# Tuning a minibinder against a bAvd-like domain-containing protein

The target is a bacterial bAvd-like domain-containing protein, and the binder is a helical minibinder of 74 residues.

Target sequence: MGAEQYPIIEKWQDIQNWMLDTVEKFPKSTRFTIGTRLINIVLDVTEKLIEAIYTKNRTHILVQVNIYIEKLRIFNRLCLRRQYYTLKQYEYISTELQTFGSMLGGWLKAEGKK

Starting binder sequence: MAFSREERRIIRELAGPFRDEARRSKAKDGGAKAMRRLLREILAKVAERLSDRDRRIDVAASLFELVIRIFVSR

Here is the predicted structure of the unmutated complex.
């Protein structure tokens, strides 16, 4: 698969690792509820990115990733409101998701020009 | 997730000034510390307009999401 997709995968791995570490520190009840939901979304994105690499007509997969990213934004606001995230954590993850989203948008644009 | 009419007005009124501040901050030093300072300032300004803590945070988060686009855009 093309090297042009490698930086987006590396960016997502950083986000995934951060989320796994962050959720591990949630209070126990929160970990098994909101934490589980966050981790499932994050892992689903990882699986979709891998699928996209090996799919000829991948636009629909990348659109699904965008939907997962929007779900993460909603849950991240909830985590800030409930104080599961500090302001530092919320700033970090919001900025990282925006950077990833820009990369994803570029990939989608390139797919639409084929 | 849904914003009231008053909350939408607050977002509309504050979005411009904070995006302008974000542009100045990016030109000056940029980075995570500037972003955290802007988030705190947004929270403070929203707190002047809304009394409910949860609504303050939701509105401030929405404004912050608009602001970070400045830092990641060209």
């Amino acid at each position: 698969m093309g090297a042009e997709q490698y930086p987006i995968i590396e960016k997502w791995q950083d986000i995934q690792n951060w989320m796994l570490d962050t959720v591990e520190k949630f209070p126990k009840s929160t970990r098994f509820t909101i934490g589980t939901r966050l981790i499932n979304i994050v892992l689903d994105v990882t699986e979709k990115l891998i699928e996209a690499i090996y799919t000829k007509n991948r636009t629909h997969i990348l659109v699904q990733v965008n939907i997962y990213i929007e779900k993460l934004r909603i849950f991240n606001r909830l985590c800030l409101r409930r104080q599961y995230y500090t302001l530092k954590q919320y700033e970090y993850i919001s900025t990282e998701l925006q950077t990833f989203g820009s990369m994803l948008g570029g990939w989608l644009k390139a797919e639409g020009k084929k | 997730m849904a914003f009231s009419r008053e909350e939408r007005r607050i977002i509309r009124e504050l979005a411009g000034p904070f995006r302008d501040e974000a542009r100045r901050s990016k030109a000056k030093d940029g980075g995570a510390k500037a972003m955290r300072r802007l988030l705190r300032e947004i929270l403070a300004k929203v707190a002047e307009r809304l009394s409910d803590r949860d609504r303050r945070i939701d509105v401030a988060a929405s404004l912050f999401e608009l602001v970070i686009r400045i830092f990641v855009s060209r």

The binder sits against a largely helical patch. Along its helix 3, D54 and I57 meet target R81, A61 lies against target R77 and Y90, and F64 covers target Y90, E91 and S94. Further along, I68 and V72 reach target Q98. Two binder acids, D58 and E65, form salt bridges with target R81 and R77, respectively. From helix 2, M35 and R36 meet target E91, while L39 and L43 rest on target L87.

Every structure and every effect on binding here is computed rather than measured. Each design is compared with the parent sequence, the best so far, and its substitutions carry forward only if it improves on that parent.

## Design 1

The predicted outcome of L43→M/D54→R/I57→P/R69→S is a loss of affinity. No reliable pose emerges, so we must reason from the parent, where I57 lies against target L80 and R81. Proline probably disrupts helix 3 there, and R54 would bring a positive charge up to target R81.

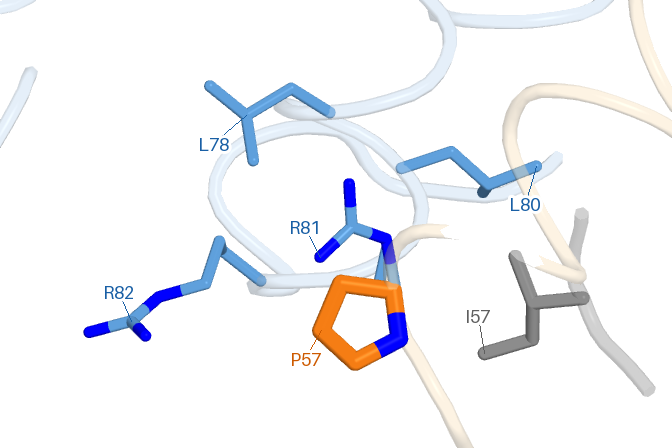
I57→P laid onto the parent pose near target L80 and R81, with the old side chain gray, the new one orange and target residues blue. In every panel, a dashed line is a polar contact in that particular model; some don't hold up in repeat predictions, and the text doesn't count them.

## Design 2

For F3→Y/A32→H/R36→A/L39→V, computed binding decreases. The binder cannot be placed with confidence. Alanine cannot make the salt bridge that joined R36 to target E91, and valine may fall short of target L87, so helix 2 plausibly loses two holds at once.

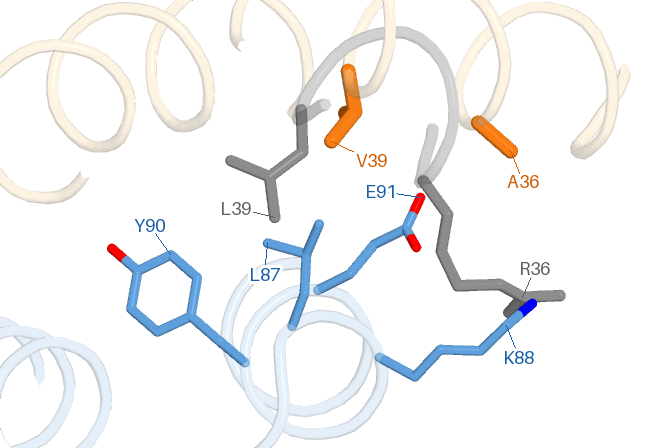
L39→V and R36→A beside target L87, K88, Y90 and E91.

## Design 3

With A61→R/S62→E/F64→E/I68→Q in place, modelled binding is weaker than the parent's. The pose is uncertain, but the chemistry suggests reasons. An acid replaces the F64 ring beside acidic target E91, a bulky cation faces target R77, and a polar amide replaces the hydrocarbon against target S94 and Q98.

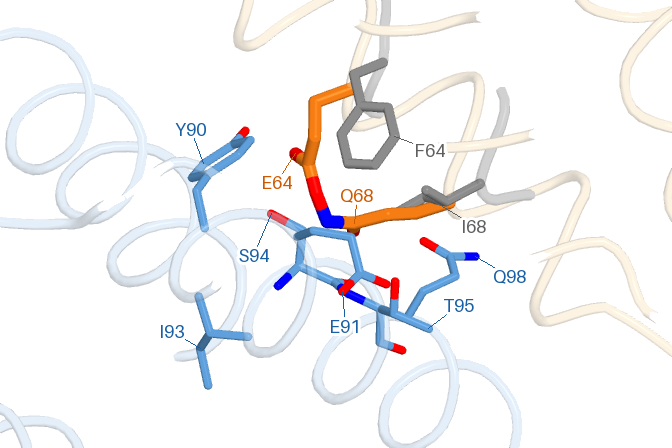
F64→E and I68→Q laid onto the parent pose near target Y90, E91, S94 and Q98.

## Design 4

Predicted affinity for M35→R/A61→G/V72→I goes up sharply. Where M35 simply leaned on target E91, R35 adds a salt bridge to it and a hydrogen bond to target T95. Arginine suits this spot because its long stem can pack while its charged tip serves two partners.

G61 only grazes target R77 and Y90, and I72 keeps the contact with target Q98. Elsewhere, E65 gains target R73 and L43 leaves target L87. R35 is the likeliest contributor, although its effect is not isolated. This design becomes the parent sequence.

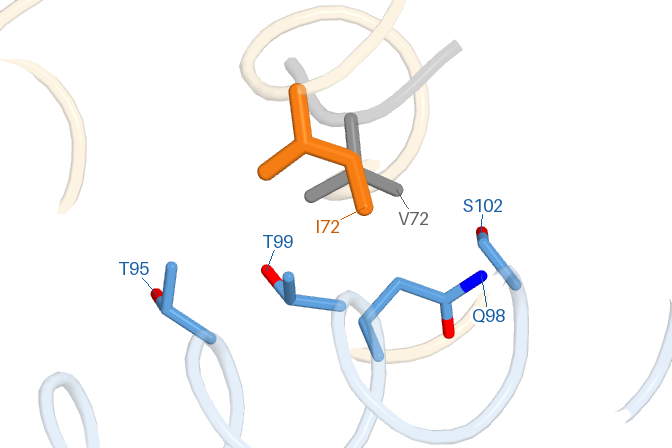
V72→I near target T95, Q98 and T99.

## Design 5

In silico, R40→V/D58→Y/G61→V should lower affinity greatly. No dependable pose is found. Tyrosine gives up the D58 salt bridge to target R81, V40 may no longer reach target L87, and a branched V61 could crowd target R77 and Y90.

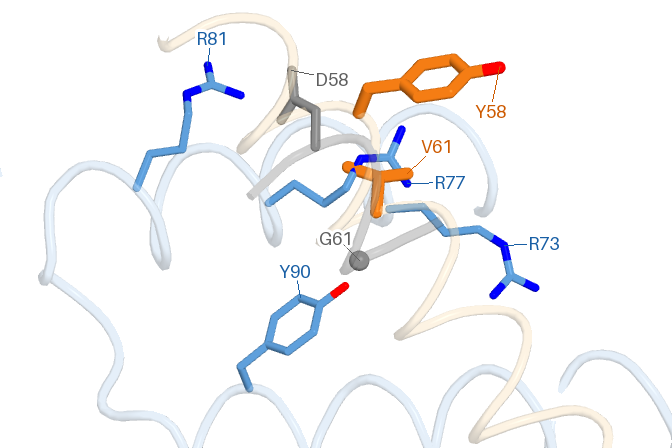
G61→V and D58→Y laid onto the parent pose near target R77, R81 and Y90.

## Design 6

R9→Q/I11→M/S62→A brings a predicted gain of affinity. Binder positions 9 and 11 have no consistent target contact before or after. S62 only brushed target R77, whereas A62 settles against it. Alanine also favors helices, so both packing and helix stability may contribute. All three substitutions enter the parent sequence.

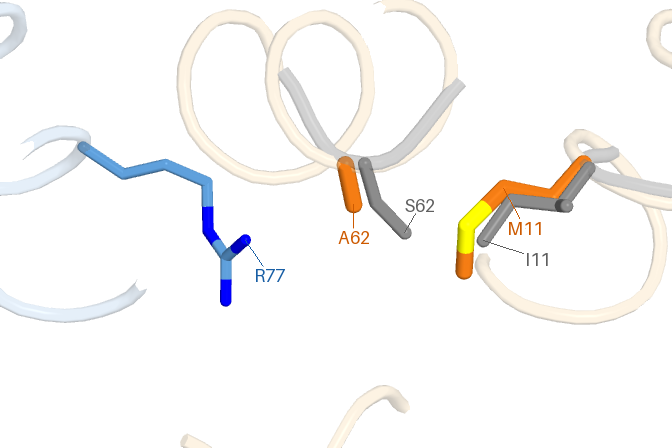
S62→A and I11→M, shown with target R77.

## Design 7

Computed binding decreases with A32→V/I57→V/F64→I. The shorter V57 keeps target L80 but loses target R81, and I64 trades target S94 for L87. The pose shifts, and R35 loses its packing on target E91 and T95 and its hydrogen bond to the latter. Even swaps among hydrophobic residues can apparently disturb polar contacts on another helix.

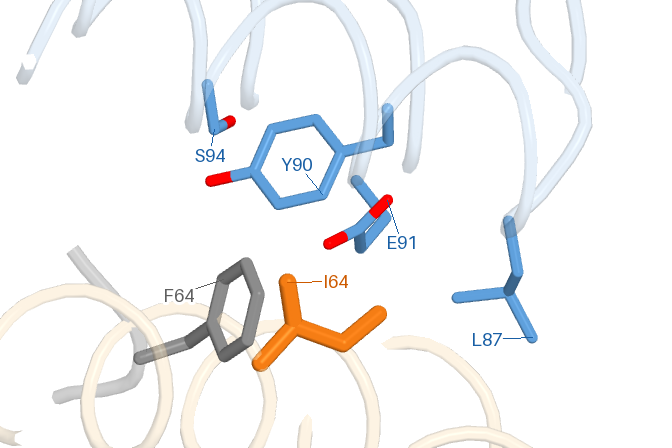
F64→I among target L87, Y90, E91 and S94.

## Design 8

With A2→L/V46→A/I57→T/I68→V in place, binding is predicted to be stronger than the parent's. L2 gives the binder's N-terminal loop a new hydrophobic contact with target I74. T57 retains target L80 and R81, V68 keeps target T95 and Q98 while releasing S94, and A46 makes no lasting contact. Meanwhile, I72 gains target T99 and F64 loses target Y90.

The added packing may explain the gain, but no single substitution can be credited. All four carry into the new parent sequence.

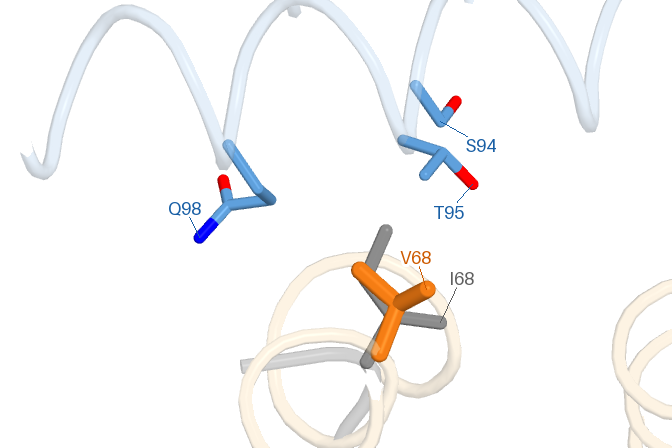
I68→V beside target S94, T95 and Q98.

## Design 9

Predicted affinity for A15→L/R69→L/I70→V stays about the same. L69 rests on target Q98, which arginine only skimmed, while binder positions 15 and 70 remain off the interface. M1 replaces L2 against target I74, perhaps an even trade.

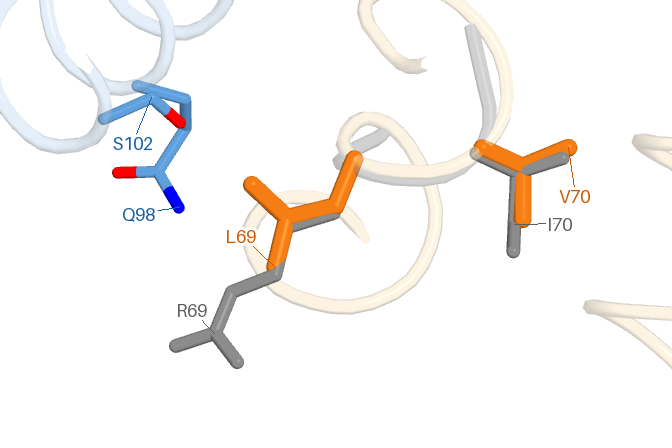
R69→L and I70→V with target Q98 and S102.

## Design 10

By computation, F3→A/L39→V/E65→S should lower affinity substantially. The pose is unresolved. In the parent, E65 lies against target R73, pairs with target R77 and hydrogen-bonds to target Y90, a network that short, neutral serine is unlikely to sustain. Trimming L39 may also loosen packing on target L87 and Y90.

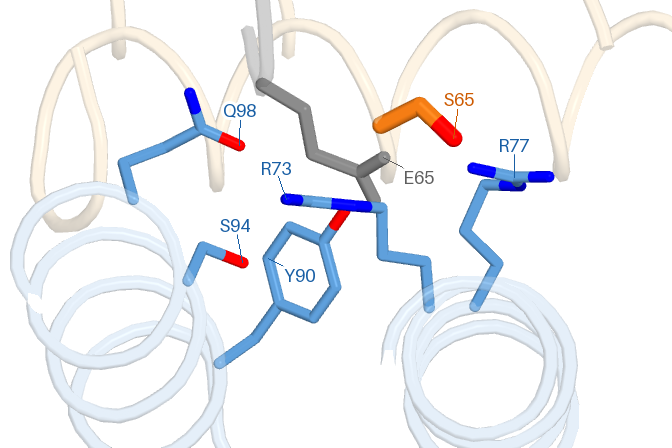
E65→S laid onto the parent pose near target R73, R77 and Y90.

## Design 11

The prediction for E6→R/R69→L/I70→V is essentially no change in affinity. The charge reversal at binder position 6 has no steady partner on the target. L69 again meets target Q98, showing that an extra contact need not improve a design.

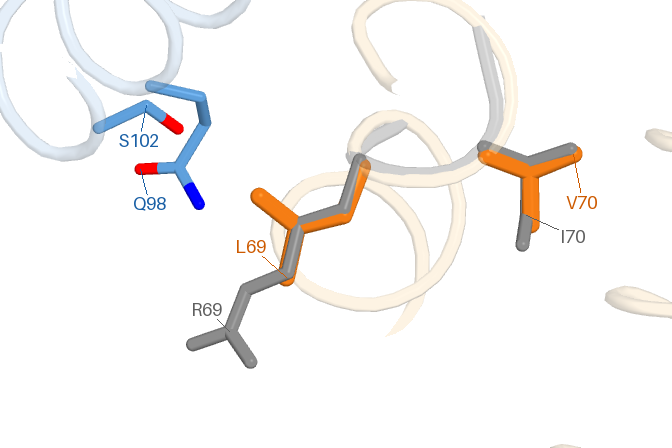
R69→L and I70→V near target Q98 and S102.

## Design 12

For R40→Y/R53→Q/G61→Q/V68→S, computed binding decreases steeply. No convincing pose remains. The backbone of the parent's G61 hydrogen-bonds to target Y90, a close approach that glutamine could obstruct. Serine also removes much of the nonpolar surface that V68 offers target T95 and Q98.

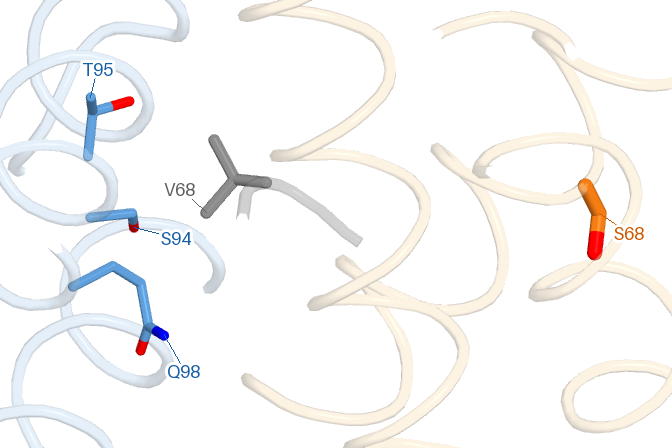
V68→S laid onto the parent pose near target S94, T95 and Q98.

## Design 13

With K33→E/V67→A/R69→L in place, modelled binding roughly matches the parent's. Binder positions 33 and 67 do not steadily engage the target, and L69 once more meets target Q98. R36 regains a salt bridge to target E91, and F64 regains target Y90. The contacts do not explain why these additions bring no benefit.

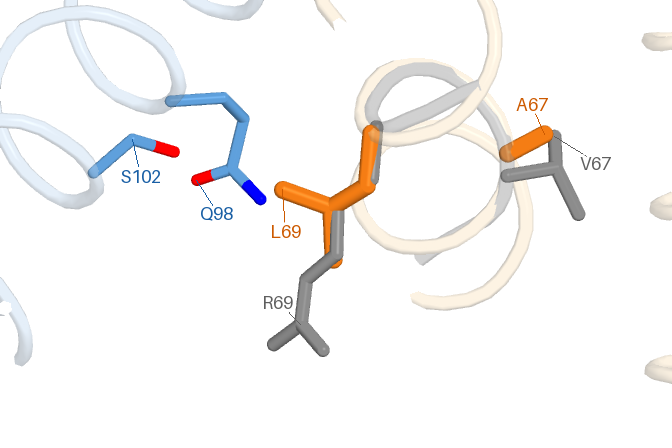
R69→L and V67→A with target Q98 and S102.

## Design 14

Predicted affinity for R35→V/R36→P/F64→V falls sharply. There is no trustworthy pose, but all three parent residues touch target E91. V35 can supply neither arginine's salt bridge nor its side-chain hydrogen bond, proline probably distorts helix 2, and V64 covers less surface than a ring.

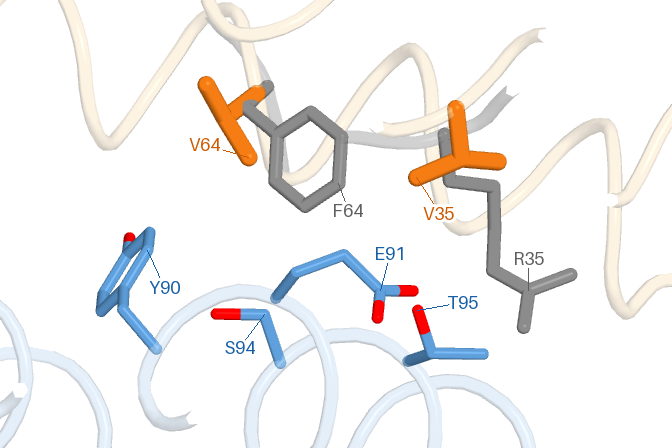
F64→V and R35→V laid onto the parent pose near target E91, S94 and T95.

## Design 15

In silico, R36→V/E65→P/I72→E should lower affinity. V36 still meets target K88 and E91, and E72 hydrogen-bonds to target T99 but leaves Q98. P65 loses the links to target R73, R77 and Y90 and may strain helix 3, making it the main suspect. R35 also loses its hydrogen bond to target T95.

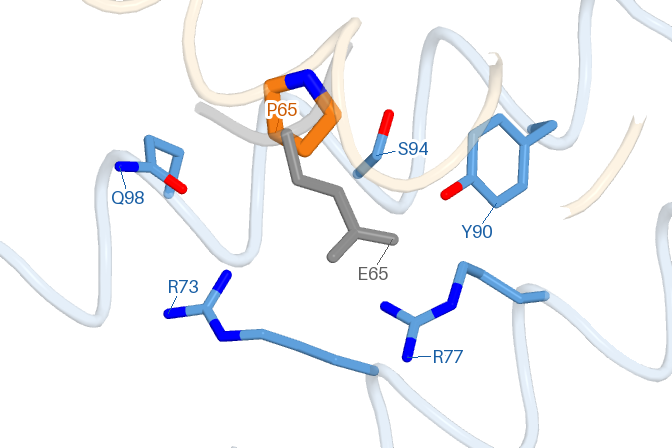
E65→P with target R73, R77, Y90 and Q98.

## Design 16

R35→K/R36→K/D54→E gives a large predicted loss of affinity. Every charge is conserved, and E54 still lies against target R81. Yet both lysines hardly reach target E91, and position 35 loses its salt bridge and its bond to target T95. Arginine's reach and broad guanidinium group seem to matter beyond charge. The loss of L2 from target I74 and of E65 from target R73 may add to the cost.

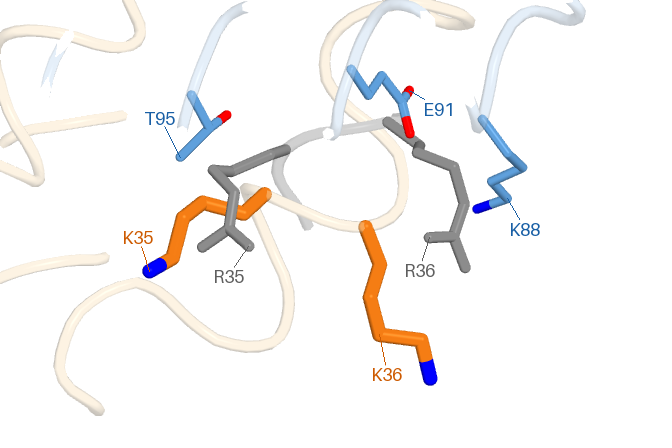
R36→K and R35→K beside target K88, E91 and T95.

## Design 17

Computed binding decreases for L39→F/F64→Y/E65→N. F39 adds target L80 to its contacts, and Y64 keeps target E91 and S94, though L2 cedes target I74 to M1. Neutral N65 hydrogen-bonds to target Y90 and S94 but loses target R73 and the salt bridge to target R77, which may outweigh the extra packing.

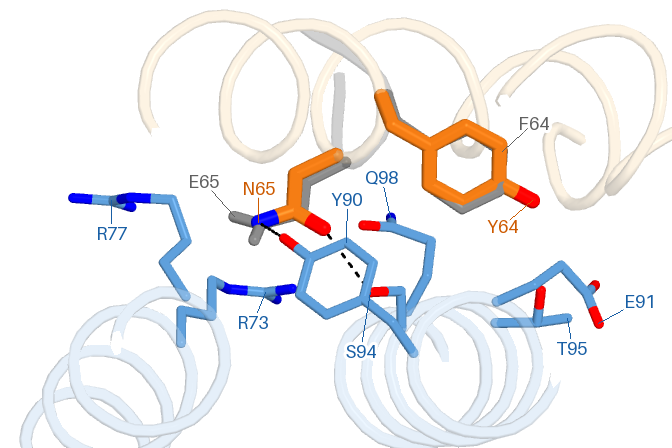
E65→N and F64→Y among target R77, Y90, E91 and S94.

## Design 18

With L2→F/R53→F/E65→D in place, binding is expected to be weaker than the parent's. D65 keeps the salt bridge to target R77 and the hydrogen bond to target Y90, and adds bonds to target S94 and Q98, but it no longer reaches target R73. Side-chain length may therefore matter. However, F2 also yields target I74 to M1, I72 leaves target T99, and binder R55 approaches the like-charged target R81, so the cause is uncertain.

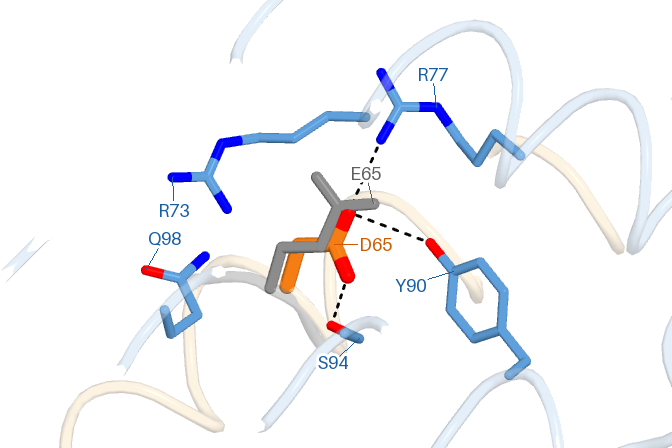
E65→D among target R73, R77, Y90, S94 and Q98.

## The best design

Design 8 is the best overall, with a confidently modelled interface and far stronger predicted binding than the start. It carries A2→L/R9→Q/I11→M/M35→R/V46→A/I57→T/A61→G/S62→A/I68→V/V72→I.

Final binder sequence: MLFSREERQIMRELAGPFRDEARRSKAKDGGAKARRRLLREILAKAAERLSDRDRRTDVAGALFELVVRIFISR

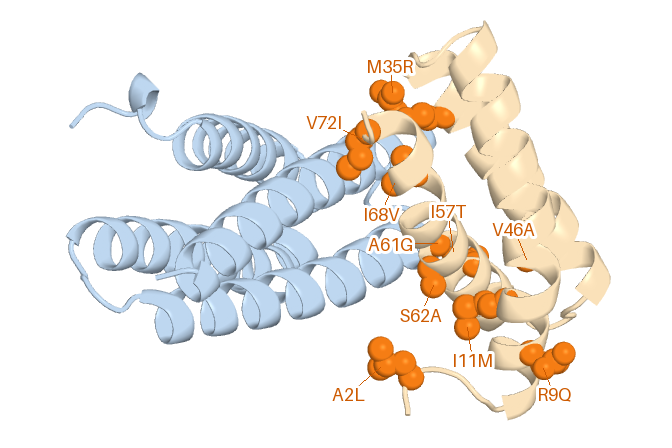
The final complex, with the target pale blue, the binder pale orange and side chains that differ from the start as orange spheres.

## What this target wants

Because the substitutions come in groups, each positional preference is an inference. The predictions favor matched charges with the right shape: arginine at binder position 35 for target E91 and T95, glutamate at 65 for target R73, R77 and Y90, and aspartate at 58 for target R81. R36 supports these against target K88 and E91.

They also favor small residues, G61 and A62, where helix 3 approaches target Y90 and R77. Packing around them comes from L39 and R40 on target L87, T57 on target L80 and R81, F64 on target E91 and S94, V68 and I72 around target Q98, and possibly L2 on target I74.

The predictions argue against prolines in the contact helices, bulk at binder position 61, polar residues at 68, lysines at 35 and 36, shrinking L39 or F64, and shortening or neutralizing E65.